The target is phage N-6-adenine-methyltransferase from Enterobacteriaceae.

Target sequence: MSDYGGSTTPKNERDCWQTPIEIFNALDLEFGFWLDAAASETNALCAHYLTEMDDSLSSEWASFGAIWCNPPYSDIGPWVEKAAEQCRKQTQPVVMLLPADISTGWFSSALESADELRMITGGRIQFVPASITGKRQSNPKGSVLFIWRPFIKPRHIITSVSLAELKRIGTLEAA

Starting minibinder sequence: MKKKLEKKLERMFKNFVRYVVEFLEDVFDDDDDDDDDEDNKEILEQMLQQLLKLYEMYEEIKK

Modelled complex:
């Protein structure tokens, strides 16, 4: 039995992990997110969002701005395909937060379709659990961002940002 | 709250302008005409639609 996705956390718990607000805020300053494509009412990071009940993989990701996606990690491949499709269809950037599990098939697919892979270095994101009593958890292999950009052919850019820098930017929220 | 939304809209406009410039550079620097000009035309039409979406947000913020 192979561990595709690099996770040993029970599926339902990992699928409910929330991106820490400071990480989201840092990226929001760059992209201007309008839609959270894989959220719940309790963990949505945008005023506009799609949930499991909406069935994000079967829905249109209609958005006036960039699209944030921290999908369930139990089956990432369809989400990578959906992001590429919707970036073109909605003509909006899609930014997806995924495990740094470089040997998987979906990672290879994401590299092929996305404009940018941004490596998050210097630590692992401590995701917020859905349970109020739960402790923060991290991806064992760390995290990366895949960024699909509209209008242009994928450039396959590889960049990095430290976790510390993301946190620094995201905590400087003064108006 | 309008100030926060205005800053987000500004970022979205700046990103849109950058994407348009990058697209136009690809189209005019690339001597490869194998790609369908109809695809480029469709992309330009999509850019117009995105600009209208941004204008719509601008109007909504000004209410």
């Amino acid at each position: 039995m192979s561990d595709y996705g690099g996770s040993t956390t029970p599926k339902n718990e990992r699928d409910c992990w929330q991106t820490p607000i400071e990480i989201f805020n840092a990226l929001d300053l760059e992209f201007g997110f309008w839609l959270d494509a894989a959220a719940s009412e309790t963990n949505a990071l945008c005023a506009h969002y799609l949930t499991e009940m909406d069935d994000s993989l079967s829905s249109e990701w209609a958005s006036f701005g960039a699209i944030w996606c921290n999908p369930p990690y139990s089956d990432i491949g369809p989400w990578v395909e959906k992001a590429a499709e919707q970036c073109r269809k909605q003509t909006q950037p899609v930014v997806m937060l995924l495990p740094a599990d470089i040997s998987t098939g979906w990672f290879s697919s994401a590299l092929e379709s996305a404009d940018e892979l941004r490596m998050i270095t210097g630590g692992r994101i401590q995701f917020v659990p859905a349970s109020i009593t739960g402790k923060r958890q991290s991806n064992p292999k760390g995290s990366v961002l895949f960024i699909w950009r509209p209008f242009i052919k994928p450039r396959h850019i590889i960049t990095s940002v430290s976790l510390a820098e993301l946190k620094r930017i995201g905590t400087l929220e003064a108006a | 709250m309008k100030k926060k939304l205005e800053k987000k809209l500004e970022r979205m406009f700046k990103n849109f302008v950058r994407y348009v410039v990058e697209f136009l550079e690809d189209v005019f620097d690339d001597d490869d005409d194998d790609d369908d000009d109809e695809d480029n035309k469709e992309i330009l039409e999509q850019m117009l639609q995105q600009l209208l979406k941004l204008y719509e947000m601008y109007e909504e913020i000004k209410k």

All structures and effects here are computed by a prediction model, not measured.

## Position 18

What does R18H do in the starting binder's first helix? Predicted binding is essentially unchanged. The starting design has no reliable pose, and H18 finds no consistent contact with the target. The start remains the reference, the best design so far, on which the next mutant is built.

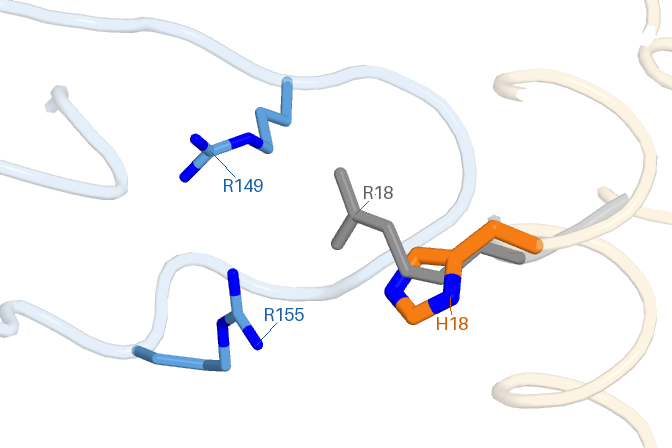
R18H near target R149 and R155, with the old side chain gray, the new one orange and target residues blue. Throughout, dashed lines are the polar contacts of just the one model drawn; the text counts only contacts that most of the models share.

## Position 26

How does D26Q, further along that helix, fare? Predicted affinity is far higher. Where the model could not place the binder, Q26 now rests against target I152 and K153 and hydrogen-bonds to the K153 backbone. Glutamine is longer than aspartate and can donate hydrogen bonds, which may help it anchor to this loop. This mutant becomes the reference.

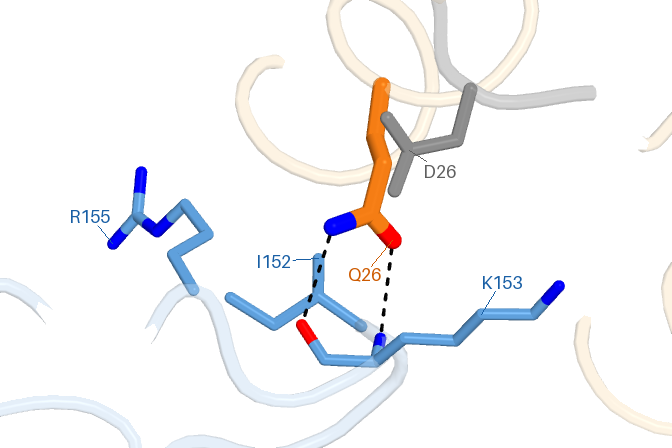
D26Q with target I152, K153 and R155.

## Positions 12, 15 and 22

What happens when M12F, N15Y and E22F add aromatic rings to the first helix? Predicted binding is sharply reduced, and the pose becomes uncertain. In the reference, M12 lies against target W34 and F64, N15 hydrogen-bonds to the target's F31 backbone, and E22 grazes target R149, I152 and R155. The rings may be too bulky, but none can be blamed individually.

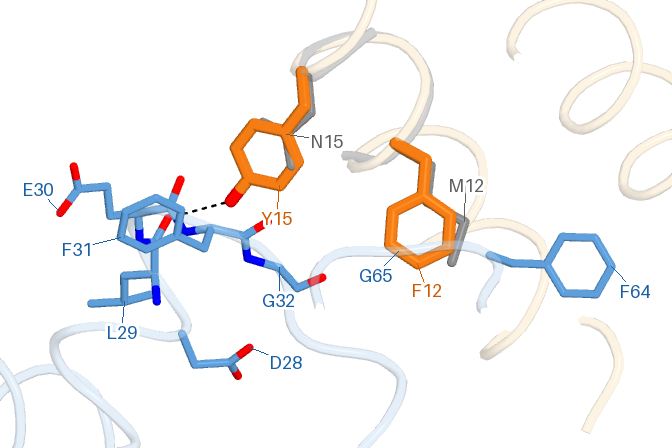
N15Y and M12F near target F31, G32 and F64.

## Position 46

What about Q46Y, in the second helix? It is predicted to destabilize the complex. Y46 keeps glutamine's contact with target T91, adds a hydrogen bond to it and reaches target F151. However, binder Y19 loses target P150, and binder Q50 loses its hydrogen bond to T91. The local gains apparently fail to offset these losses.

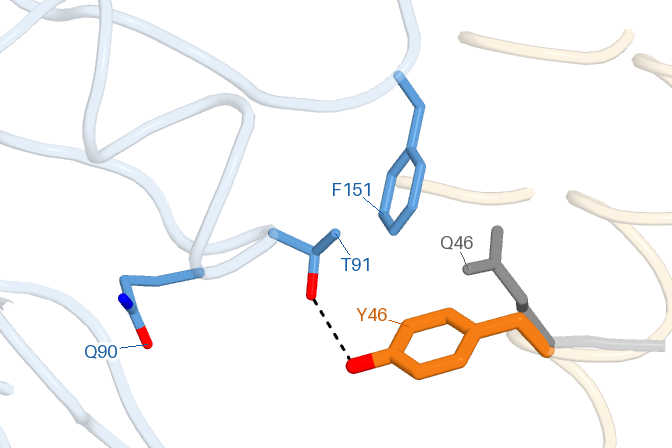
Q46Y with target Q90, T91 and F151, the old binder overlaid on the new pose.

## Position 19

How does the binder respond to Y19D in its first helix? Predicted binding is improved. Y19 touches target P93, P150 and F151, while D19 keeps only the latter two. Binder K8 gains contact with target G32 and F33, and binder R11 forms a salt bridge with target E173, although binder N15 and Q50 lose hydrogen bonds to target F31 and T91. The smaller side chain may let the helix settle differently. Y19D joins the reference.

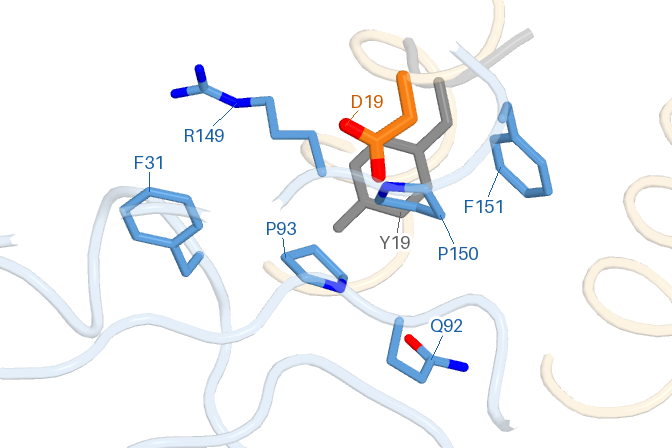
Y19D with target P93, P150 and F151.

## Positions 12, 47 and 57

What do M12Y, M47I and M57L do together? Predicted affinity is lower. Y12 keeps methionine's contacts with target W34, F64 and G65 but loses G32. I47 still meets target F151, while L57 lacks M57's steady hold on W34 and F64. New hydrogen bonds form to the target backbone, but binder K8 loses its salt bridge to target D28, among other contacts. The individual effects cannot be separated.

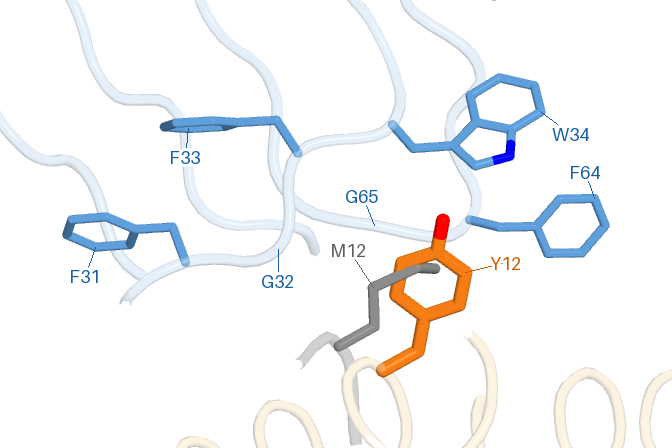
M12Y with target G32, W34, F64 and G65.

## Position 50

What is the effect of Q50R in the second helix? Predicted binding is reduced. Q50 hydrogen-bonds to target Q92 and the F64 backbone, whereas R50 bonds to the target's T91 backbone and lies against T91 and Q92. Binder R11 and N15 gain contacts, but binder F16 loses target F151. In this setting, the exchange seems unfavorable.

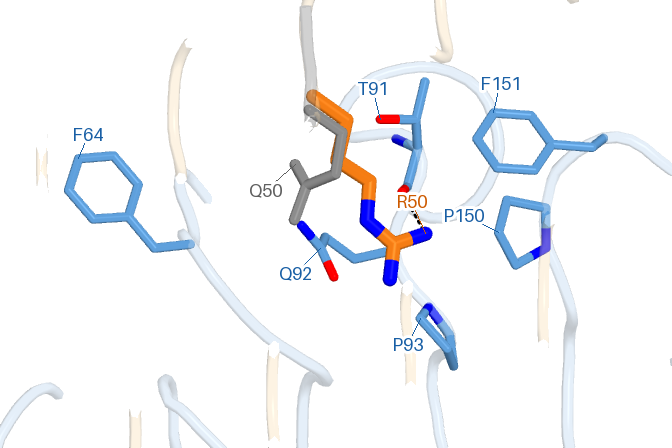
Q50R with target F64, T91 and Q92.

## Back to position 46

How does Q46L compare with the reference? Predicted affinity is much lower. Leucine touches target T91 as glutamine does, but binder K8 loses target G32 and binder R11 loses its salt bridge to target E173. Since tyrosine also fares worse, this site may prefer a flexible polar side chain, though the local contacts do not explain so large a drop.

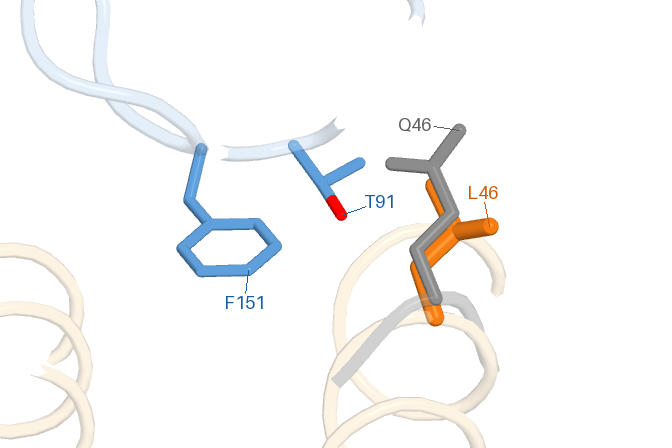
Q46L with target T91 and F151.

## Position 53

Does K53R, in the second helix, make a difference? Predicted binding is about the same. Both side chains are long and positively charged, and both lean on target F64. The reference keeps K53.

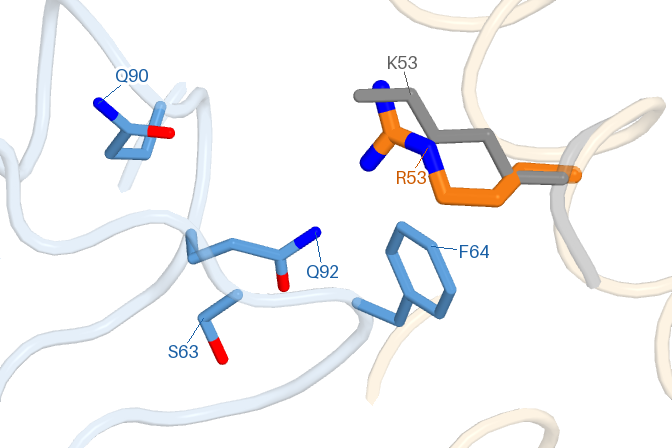
K53R with target S63, F64, Q90 and Q92.

## Positions 12, 22 and 43

What follows from combining M12L, E22D and I43A? The mutant is predicted to destabilize the complex. L12 retains only F64 from methionine's pocket of target G32, W34, F64 and G65. D22 preserves the salt bridge to target R155 but not the packing against it, and A43 still touches target F151. Binder K8 also loses contacts, while binder D36 gains a salt bridge to target K153. Shorter reach may be costly, but no mutation is isolated.

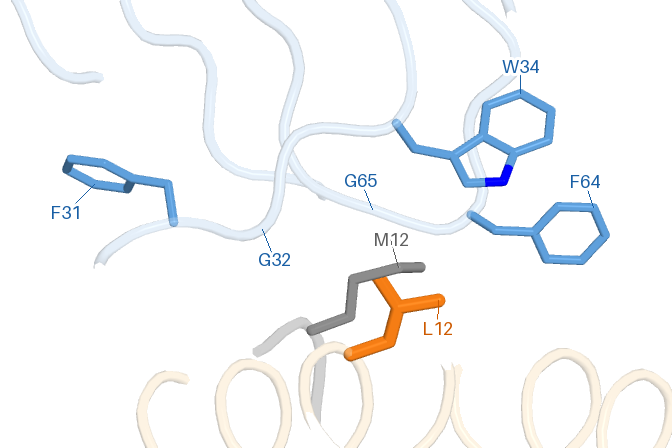
M12L with target G32, W34, F64 and G65.

## Positions 8, 43 and 54

Where do K8N, I43Y and L54Y lead? They lower predicted affinity. K8 forms a salt bridge with target D28, lies along target G32 and F33 and hydrogen-bonds to the F33 backbone; short, neutral N8 only brushes D28 and F33. Y43 keeps the contact with target F151. Y54 bonds to the backbone of target F64, which L54 only skims, but binder M12 loses F64. Losing the lysine is a plausible but unproven cause.

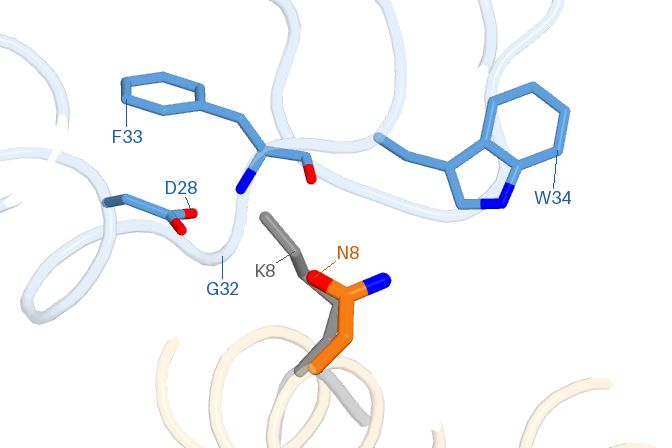
K8N with target D28, G32 and F33.

## Position 11

What happens with R11L in the first helix? Predicted binding is reduced. R11 forms salt bridges with target D28 and E173 and touches target L29. Uncharged L11 can only rest against target L29, E30 and G32. Binder N15 gains backbone hydrogen bonds, but binder K8 and M12 lose contacts. This acidic patch appears to favor a positive charge.

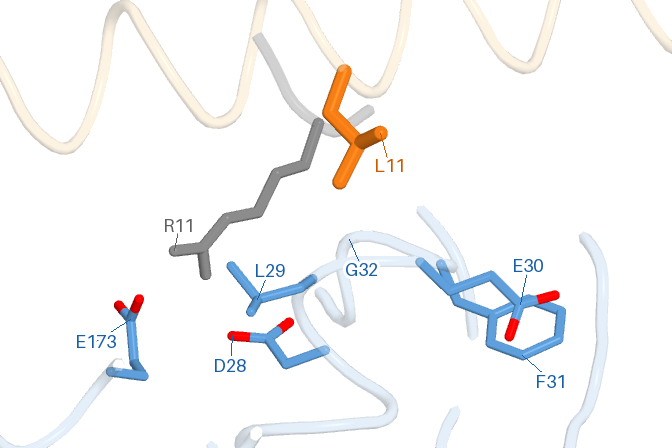
R11L with target D28, L29, E30, G32 and E173.

## Position 47

What does M47W do in the second helix? It is predicted to destabilize the complex severely. M47 sits against target F151, but with tryptophan the model finds no dependable pose. The large, rigid ring may not fit where flexible methionine does.

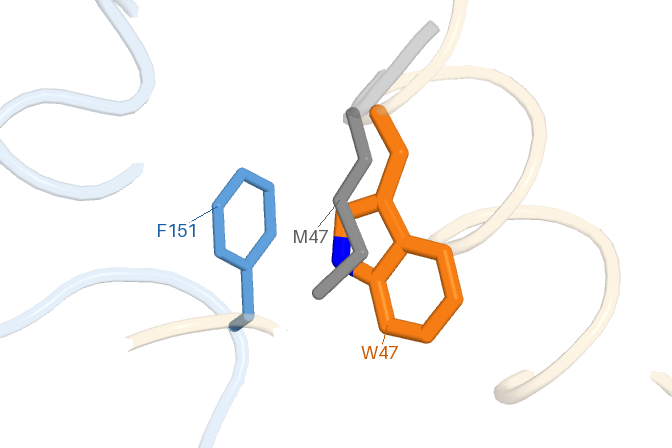
M47W beside target F151.

## Position 23

Does the hydroxyl added by F23Y matter? Predicted affinity is lower. Both rings lie against target F151 from the first helix, so the contacts do not explain the difference. Possibly the hydroxyl is unwelcome in a nonpolar spot.

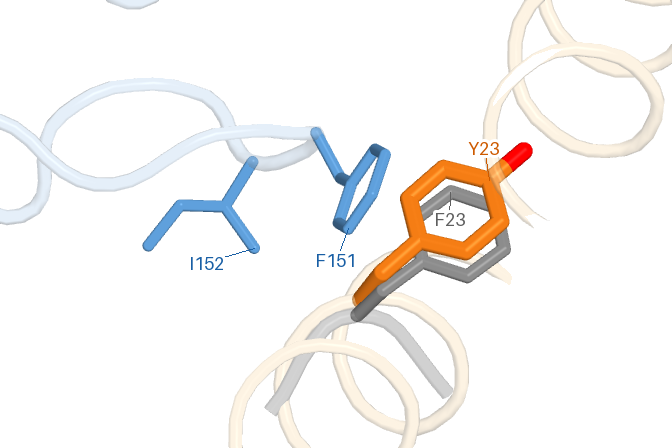
F23Y with target F151 and I152.

## Back to position 11

How does R11V fare? Predicted binding is reduced. Valine touches target F31 and G32 but cannot replace arginine's salt bridges to target D28 and E173. As with leucine, nonpolar contact seems a poor substitute for charge pairing.

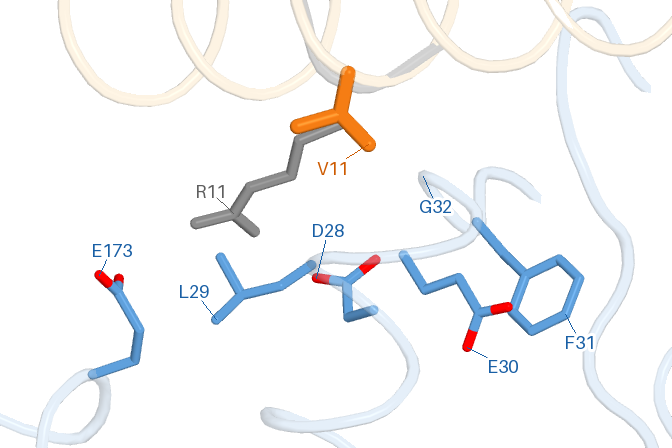
R11V with target D28, F31, G32 and E173.

## Back to position 23

And what of F23Q? Predicted affinity is far lower. The ring that meets target F151 is gone, and the binder can no longer be placed reliably. Together with F23Y, this suggests a preference for a nonpolar aromatic side chain.

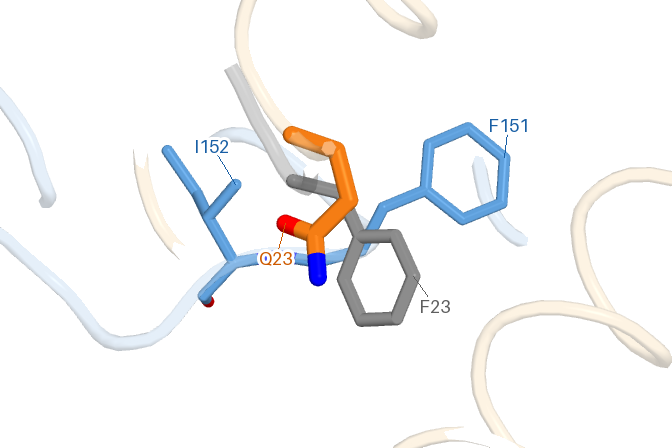
F23Q with target F151 and I152.

## Positions 15, 50 and 57

What do N15S, Q50R and M57L do in combination? They are predicted to stabilize the complex. S15 keeps asparagine's contact with target F31 and adds a hydrogen bond to its backbone. R50 trades hydrogen bonds to target F64 and Q92 for one to the target's T91 backbone, while still touching Q92. L57 preserves M57's contacts with target W34 and F64, and binder F16 loses target F151.

Q50R alone lowers predicted affinity, so its effect either depends on its partners or is outweighed by them. N15S is never tested alone and cannot be given the credit. All three are carried forward.

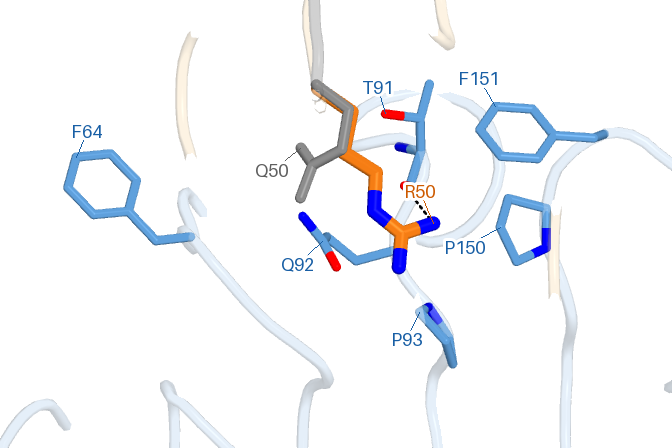
Q50R with target F64, T91 and Q92.

## What the target wants

The best design carries N15S, Y19D, D26Q, Q50R and M57L. Its interface is modelled confidently, and its predicted affinity is far higher than the start's.

Final sequence: MKKKLEKKLERMFKSFVRDVVEFLEQVFDDDDDDDDDEDNKEILEQMLQRLLKLYELYEEIKK

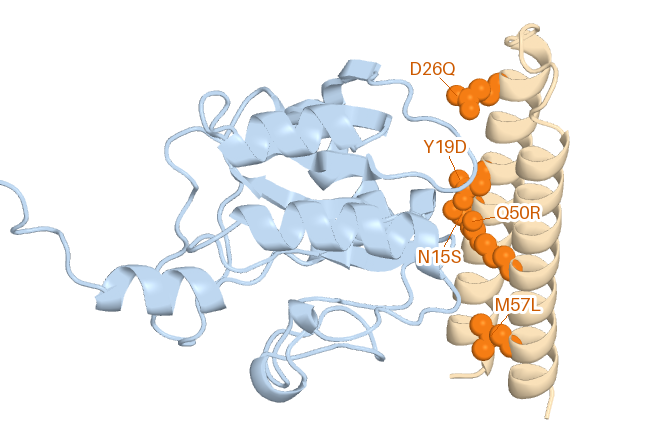
The final complex, with the target pale blue, the binder pale orange and side chains that differ from the start as orange spheres.

The predictions favor long, positive side chains at binder positions 8 and 11, facing target D28 and, for R11, E173. At the other end of that helix, they favor glutamine at 26, bonding to the target's K153 backbone, while binder E22 pairs with target R149 and R155.

Nonpolar contacts center on target F151, met by binder F23, I43 and M47, and on target W34 and F64, met by binder M12 and L57. Aspartate is favored over tyrosine at binder position 19, and glutamine at 46 beside target T91. Binder S15 and R50 bond to the target backbone but are supported only in combination with L57. Position 53 accepts lysine or arginine.

The predictions argue against nonpolar residues at 11, added polarity at 23, tryptophan at 47 and tyrosine or leucine at 46. Every mutant replacing M12 or K8 also fares worse, though always alongside other mutations.